The target was ribosome-binding factor A.

Target sequence: MKRQRARRLGELLKKEISDIILREVKDPRIGFISVTDVEVSNDLRHAKVFVSVYGDEKERKETMEGLEKATGYIRKLIGERVKVYYTPEILFRYDDSLEHGARINELLKKVKEEEESDREEG

Starting minibinder sequence: SIIDIIREIFRLMVKFLKNLLENIGLDELLEIDDDEDFLDAFFDYFLGNGNDEAFEAFGSARKRRIYKRMIRKMRREYLFLKRVLKRQLRKQQ

The predicted pose of the binder on its target:
């Protein structure tokens, strides 16, 4: 039962936090992102918000800094939008799986390097 | 192999963009299973003729501009990779 409530709250928060980031957070450091998952603790007091950033390492770092700075504001807006007894503490985490956008830039660089090598041999 | 690398890039692009579509509540393209078919449909939807309305989902004019620029960049990268993939597949023959 607690796991089911935490999971449902996580799904709701994913939608609400995505909307807040897109519509309400104006920090220019926040770039091209998507929210990949929201994990809520079983006591409903903490939420880890996983994000993926498309861009280079600088854009990633700046985006995470902007999100971290905006955490209190985002939590405040969650409290206004979501009816819960306790608004969870928010922690943004970069999604470091192989399926995130920063991995794309690493692989793209590899392809460009191999393409350049083929031209030099030809 | 470079072919495997390119297909992995397509899969990662699809994963990122499907998460983005879920974030903005746009479900229509999520049904497409093939990575290249999805990417083709995605870029046509957002960057096709006269579809500036697609970007209203991103809120402010500033966010729309940022997201449009980055989606164009992704499309250029995708098109480059498609050309490389096509050439590499011909080399195998």
């Amino acid at each position: 039962m607690k796991r089911q409530r935490a999971r449902r709250l996580g799904e709701l928060l994913k939608k609400e936090i995505s909307d807040i980031i897109l519509r309400e957070v104006k920090d220019p450091r926040i770039g091209f992102i998507s929210v990949t998952d929201v994990e809520v603790s079983n006591d409903l007091r903490h939420a880890k918000v996983f994000v993926s950033v498309y861009g280079d390492e600088k854009e990633r770092k700046e985006t995470m800094e902007g999100l971290e700075k905006a955490t209190g504001y985002i939590r405040k807006l969650i409290g206004e939008r979501v009816k819960v007894y306790y608004t969870p503490e928010i922690l943004f985490r970069y999604d470091d799986s192989l399926e995130h956008g920063a991995r794309i830039n690493e692989l793209l660089k590899k392809v460009k390097e191999e393409e350049e090598s083929d031209r030099e041999e030809g | 192999s470079i072919i495997d690398i390119i297909r992995e890039i397509f899969r990662l692009m699809v994963k990122f963009l499907k998460n983005l579509l879920e974030n903005i509540g746009l479900d229509e393209l999520l049904e497409i299973d093939d990575d290249e078919d999805f990417l083709d449909a995605f870029f046509d939807y957002f960057l096709g003729n006269g579809n500036d309305e697609a970007f209203e989902a991103f809120g402010s004019a500033r966010k729309r501009r940022i997201y449009k620029r980055m989606i164009r960049k992704m499309r250029r990268e995708y098109l480059f990779l498609k050309r490389v993939l096509k050439r590499q597949l011909r080399k195998q023959q």

All structures and binding outcomes described here were computed, and none was measured.

The mutant p.Asn19Leu/p.Arg87Ala was predicted to bind more weakly than the starting design, which remained the template. Binder position 19 still touched target Thr36, but alanine at 87 gave up a salt bridge to target Glu115, plausibly the costlier change.

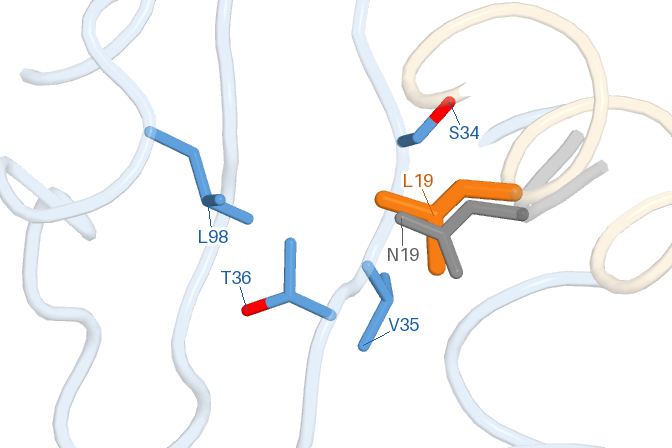
The p.Asn19Leu site, with the old side chain gray, the new one orange, and target Ser34, Val35, Thr36 and Leu98 blue. Each close-up shows one of several predicted models, with close polar atoms joined by dashes; only those that persist from model to model count as bonds in the text.

For p.Ile9Leu/p.Lys73Trp, the predicted effect was negative, and neither substitution was kept. The leucine added contact with target Ile104, and the tryptophan reached target Tyr54. However, binder Glu77 lost its hydrogen bond to that tyrosine, perhaps disturbed by the bulky indole.

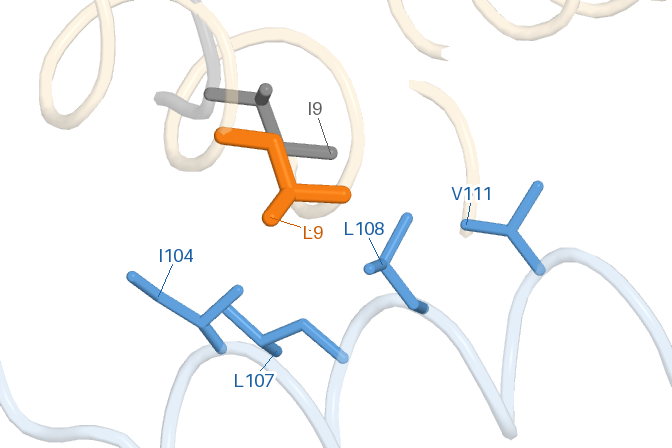
The p.Ile9Leu site with target Ile104, Leu107, Leu108 and Val111.

The mutant p.Ala57Pro/p.Lys63Arg gave a predicted gain and became the template. In binder helix 4, Lys63 had hydrogen-bonded to the backbone of target Val25; arginine instead bonded to that of target Ile30 and Gly31 and lay against Leu22 and Ile30. Its several donors probably suited this loop's carbonyls. The proline lost a backbone hydrogen bond to target Arg23, which gained a salt bridge with binder Glu56.

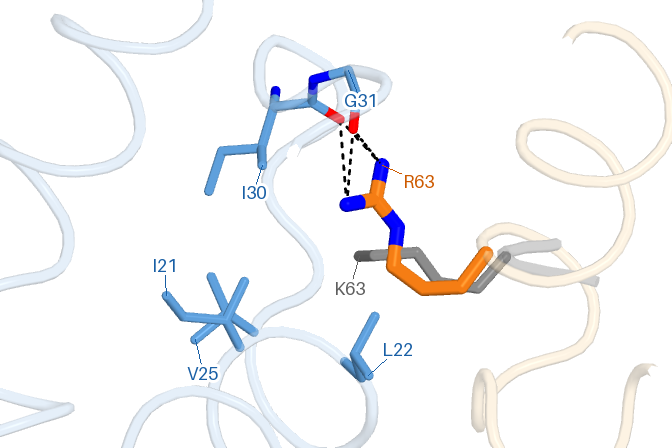
The p.Lys63Arg site with target Leu22, Val25, Ile30 and Gly31.

The pair p.Leu20Tyr/p.Tyr67Phe was expected to reduce affinity and was dropped. Both new rings touched target Phe32, but position 67, lacking its hydroxyl, no longer bonded to the backbone of target Ile33 and also left Leu22. Binder Glu22 lost its salt bridge to target Lys14.

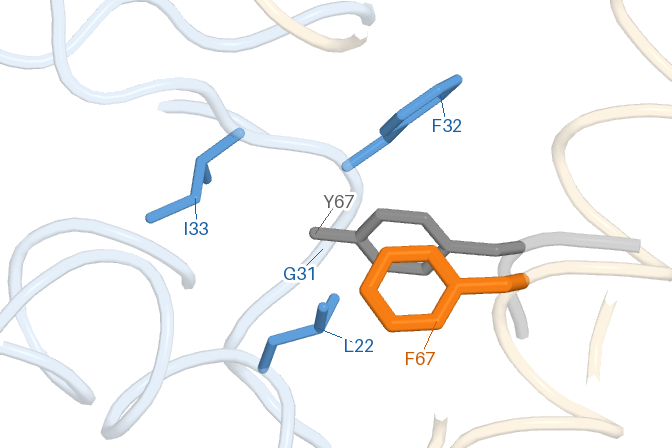
The p.Tyr67Phe site with target Leu22, Phe32 and Ile33.

With p.Glu56Asp/p.Gln88Asn came a predicted loss, so the template stood. Each side chain kept its chemistry but became one carbon shorter. The salt bridge from position 56 to target Arg23 and the hydrogen bond from 88 to target Asp118 both disappeared, suggesting that reach mattered.

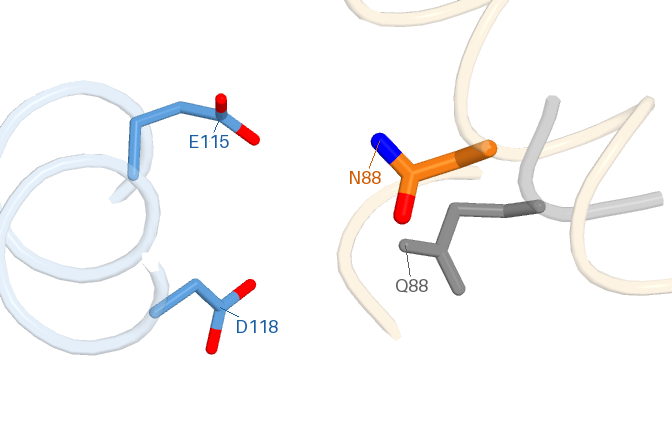
The p.Gln88Asn site with target Glu115 and Asp118.

The mutant p.Asp27Tyr/p.Leu39Phe was predicted to bind more tightly, and both substitutions were carried forward. Neither position, in binder helices 2 and 3, made lasting target contact before or after, so direct contacts did not explain the result. Elsewhere, binder Lys15 reached target Leu98, and binder Glu56 and Gly59 gained backbone hydrogen bonds to target Arg23 and Leu22, possibly through an adjustment of the fold.

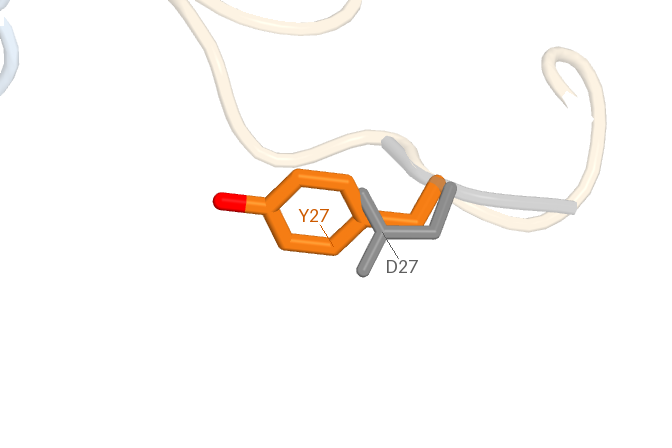
The p.Asp27Tyr site, with no target residue near enough to draw.

Introducing p.Pro57Glu/p.Gly59Trp was predicted to be harmful, and the template was retained. Tryptophan rested on target Leu22, while backbone hydrogen bonds to target Arg23 and Leu22 passed to binder positions 57 and 60. The rearrangement cost the Glu56 salt bridge and binder Phe58's contact with target Leu22, which may have outweighed the additions.

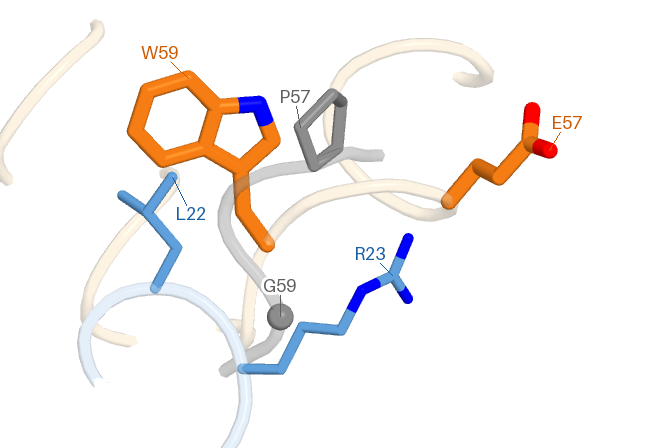
The p.Pro57Glu/p.Gly59Trp sites with target Leu22 and Arg23.

The mutant p.Glu8Asp/p.Phe16Ser produced a large predicted loss and was discarded. In binder helix 1, Phe16 had covered target strand residues Phe32 to Ser34 and Ser52 to Tyr54, whereas serine only grazed Tyr54. Uncovering this largely hydrophobic surface was probably the main cost, although position 8 also lost a salt bridge to target Arg103.

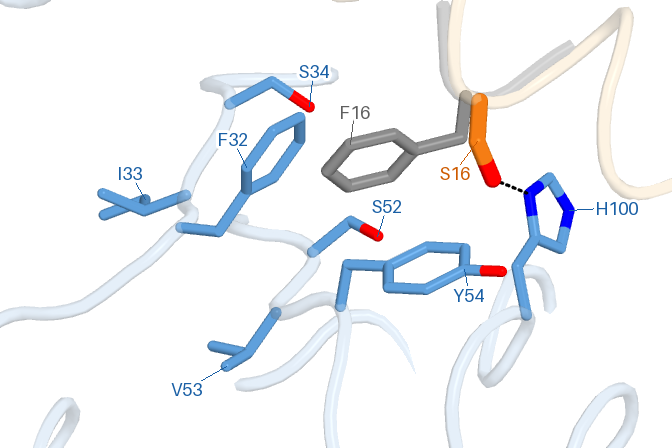
The p.Phe16Ser site with target Phe32, Ile33, Val53 and Tyr54.

The predicted effect of p.Pro57Phe/p.Arg63Ser was negative, leaving the template unchanged. Phenylalanine, like proline, scarcely reached target Arg23. Serine bonded to the backbone of target Leu22 in place of arginine's bonds to Ile30 and Gly31, apparently a poor exchange, and binder Glu56 lost both links to target Arg23.

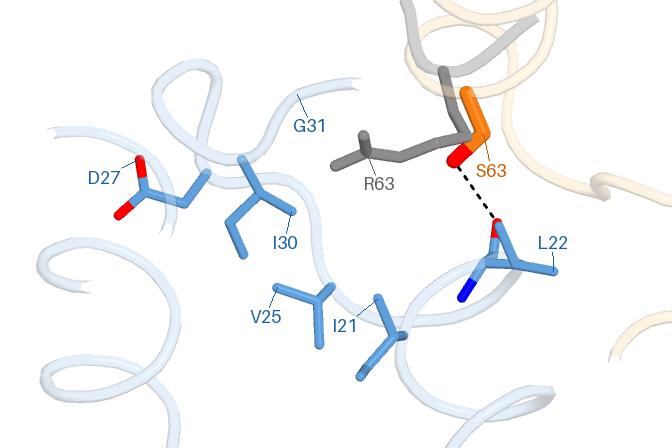
The p.Arg63Ser site with target Leu22, Ile30 and Gly31.

The mutant p.Pro57Met/p.Glu77Met was predicted to bind far more weakly and was set aside. Binder Met77 touched target Ile104 and Leu108 but did not preserve glutamate's hydrogen bond to Tyr54. Binder Met57 bonded through its backbone to target Arg23, while Glu56 again lost its links there. Extra nonpolar contact seemed unable to replace these polar interactions.

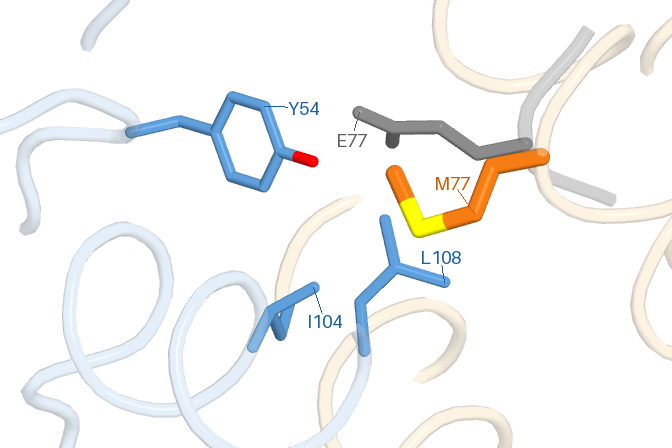
The p.Glu77Met site with target Tyr54, Ile104 and Leu108.

Combining p.Arg62Lys/p.Arg63Gly was expected to reduce affinity sharply, and neither was adopted. Lysine only brushed target Pro28, on which arginine had rested, and glycine had no side chain to bond with target Ile30 and Gly31. Its flexibility may also have loosened helix 4, since binder Ile66 and Ile71 lost contacts too.

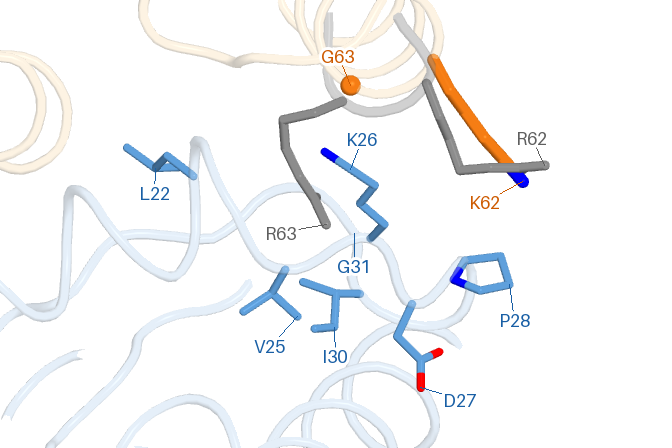
The p.Arg62Lys/p.Arg63Gly sites with target Pro28, Ile30 and Gly31.

For p.Asn23Trp/p.Tyr67Asp, the predicted loss was large, and the template stayed. Tryptophan lay against target Lys14, Lys15 and Ser18 but lacked asparagine's hydrogen bonds to Ser18 and the Val35 backbone. Aspartate kept none of tyrosine's contacts with target Leu22, Phe32 and Ile33, a nonpolar patch probably ill-suited to a short, charged group.

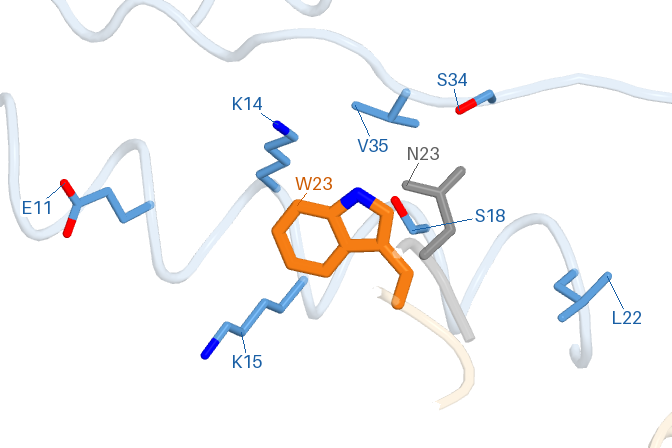
The p.Asn23Trp site with target Lys14, Lys15, Ser18 and Val35.

The mutant p.Leu12Phe/p.Arg62Ile was expected to enhance affinity and became the template. Where leucine had touched target Arg103 and Ile104, phenylalanine spanned Tyr54, Gly101 and Ile104, linking a target strand and helix. Isoleucine kept the contact with target Pro28 and added Lys26. Better nonpolar fit at either site could have been responsible.

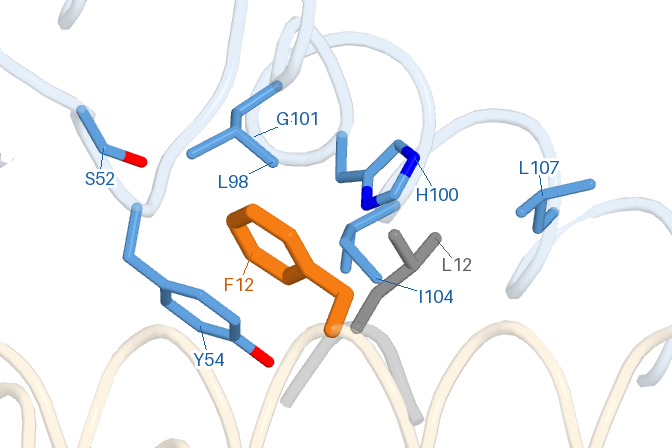
The p.Leu12Phe site with target Tyr54, Gly101 and Ile104.

The pair p.Leu20Thr/p.Phe80Gln was predicted to be harmful and was not kept. Threonine only skimmed target Phe32, which leucine had contacted, and glutamine met target Leu108 instead of Val111 and Lys112. Both smaller, more polar residues probably covered hydrophobic surface less well.

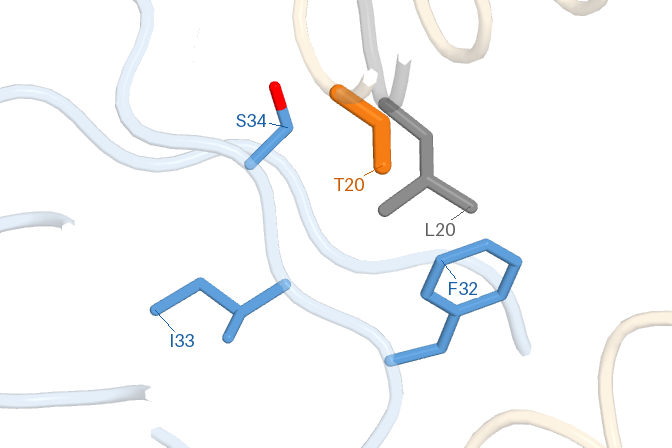
The p.Leu20Thr site with target Phe32, Ile33 and Ser34.

The mutant p.Glu8Asp/p.Ser60Gln was predicted to be harmless but offered no clear gain, so the template remained. Aspartate traded the salt bridge to target Arg103 for contact with His100, and position 60 left target Lys26. This tolerance suggested that p.Phe16Ser had driven the earlier loss involving p.Glu8Asp.

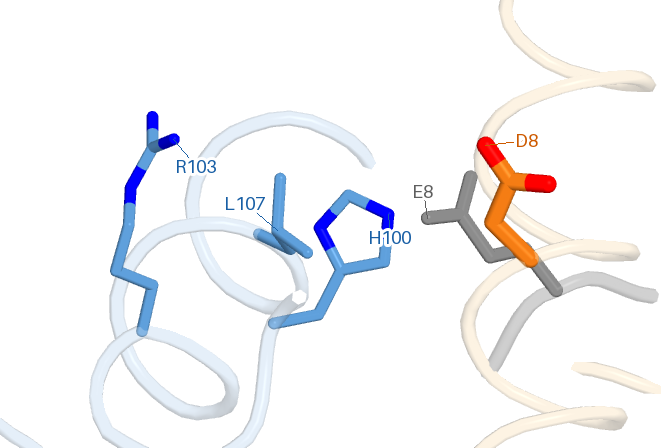
The p.Glu8Asp site with target His100, Arg103 and Leu107.

With p.Phe58Ala/p.Tyr67Phe, the design was predicted to bind more weakly, and both substitutions were dropped. Alanine lost contact with target Leu22. Binder Phe67 still touched target Leu22 and Phe32 but again lacked the bond to Ile33, so either substitution could have contributed.

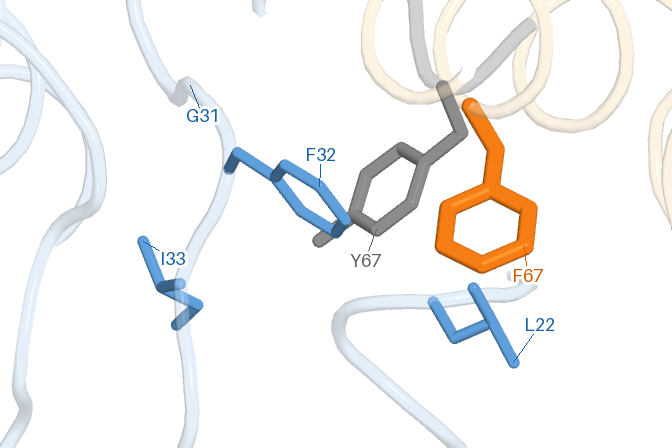
The p.Tyr67Phe site with target Leu22, Gly31, Phe32 and Ile33.

The predicted effect of p.Met13Ile/p.Tyr67Arg was strongly negative, and the mutant was discarded. Position 13 kept its contact with target Tyr54, but arginine left tyrosine's patch to bond with the backbone of target Pro28 and Ile30. The binder shifted on the target, and its Phe12 lost contact with target Tyr54, consistent with an anchoring role for binder Tyr67.

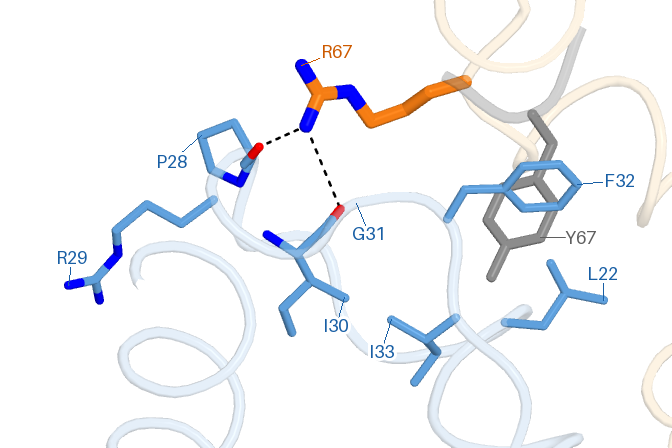
The p.Tyr67Arg site with target Pro28, Ile30, Phe32 and Ile33.

The best design carried p.Leu12Phe/p.Asp27Tyr/p.Leu39Phe/p.Ala57Pro/p.Arg62Ile/p.Lys63Arg. It showed a large predicted gain over the start, and its interface was modelled with confidence.

Final sequence: SIIDIIREIFRFMVKFLKNLLENIGLYELLEIDDDEDFFDAFFDYFLGNGNDEAFEPFGSAIRRRIYKRMIRKMRREYLFLKRVLKRQLRKQQ

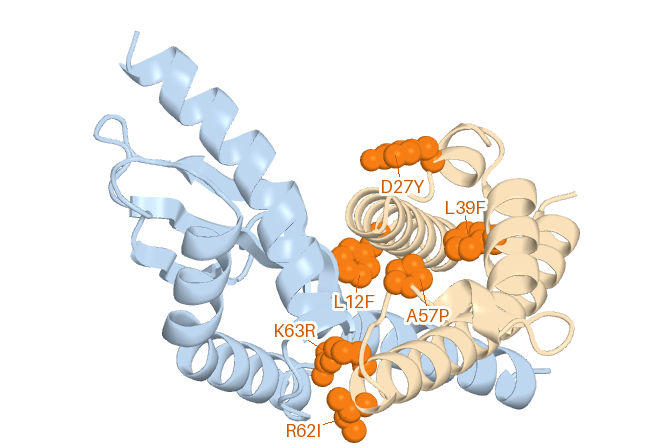
The final complex, with the target pale blue, the binder pale orange and side chains differing from the start as orange spheres.

Because substitutions came in pairs, individual preferences remained inferences. The predictions favored hydrophobic cover from binder helices 1 and 4: aromatic rings at 12 and 16 around target Tyr54, leucine at 20 on target Phe32, and phenylalanine at 80 on target Val111. At binder position 67 they favored tyrosine, which joined ring packing to a hydrogen bond with the target backbone. Binder Phe58 and Ile62 extended the cover to target Leu22 and Pro28, while binder Tyr27 and Phe39 were favored together without lasting target contact.

Around this core, the predictions favored polar groups with suitable reach: binder Arg63 for the target loop backbone, Asn23 for target Ser18 and Val35, Glu56 for target Arg23, Glu77 for target Tyr54, and Arg87 and Gln88 for target Glu115 and Asp118. They disfavored mutants that shrank binder positions 16 or 63, placed a charge at 67, or exchanged these polar links for nonpolar bulk.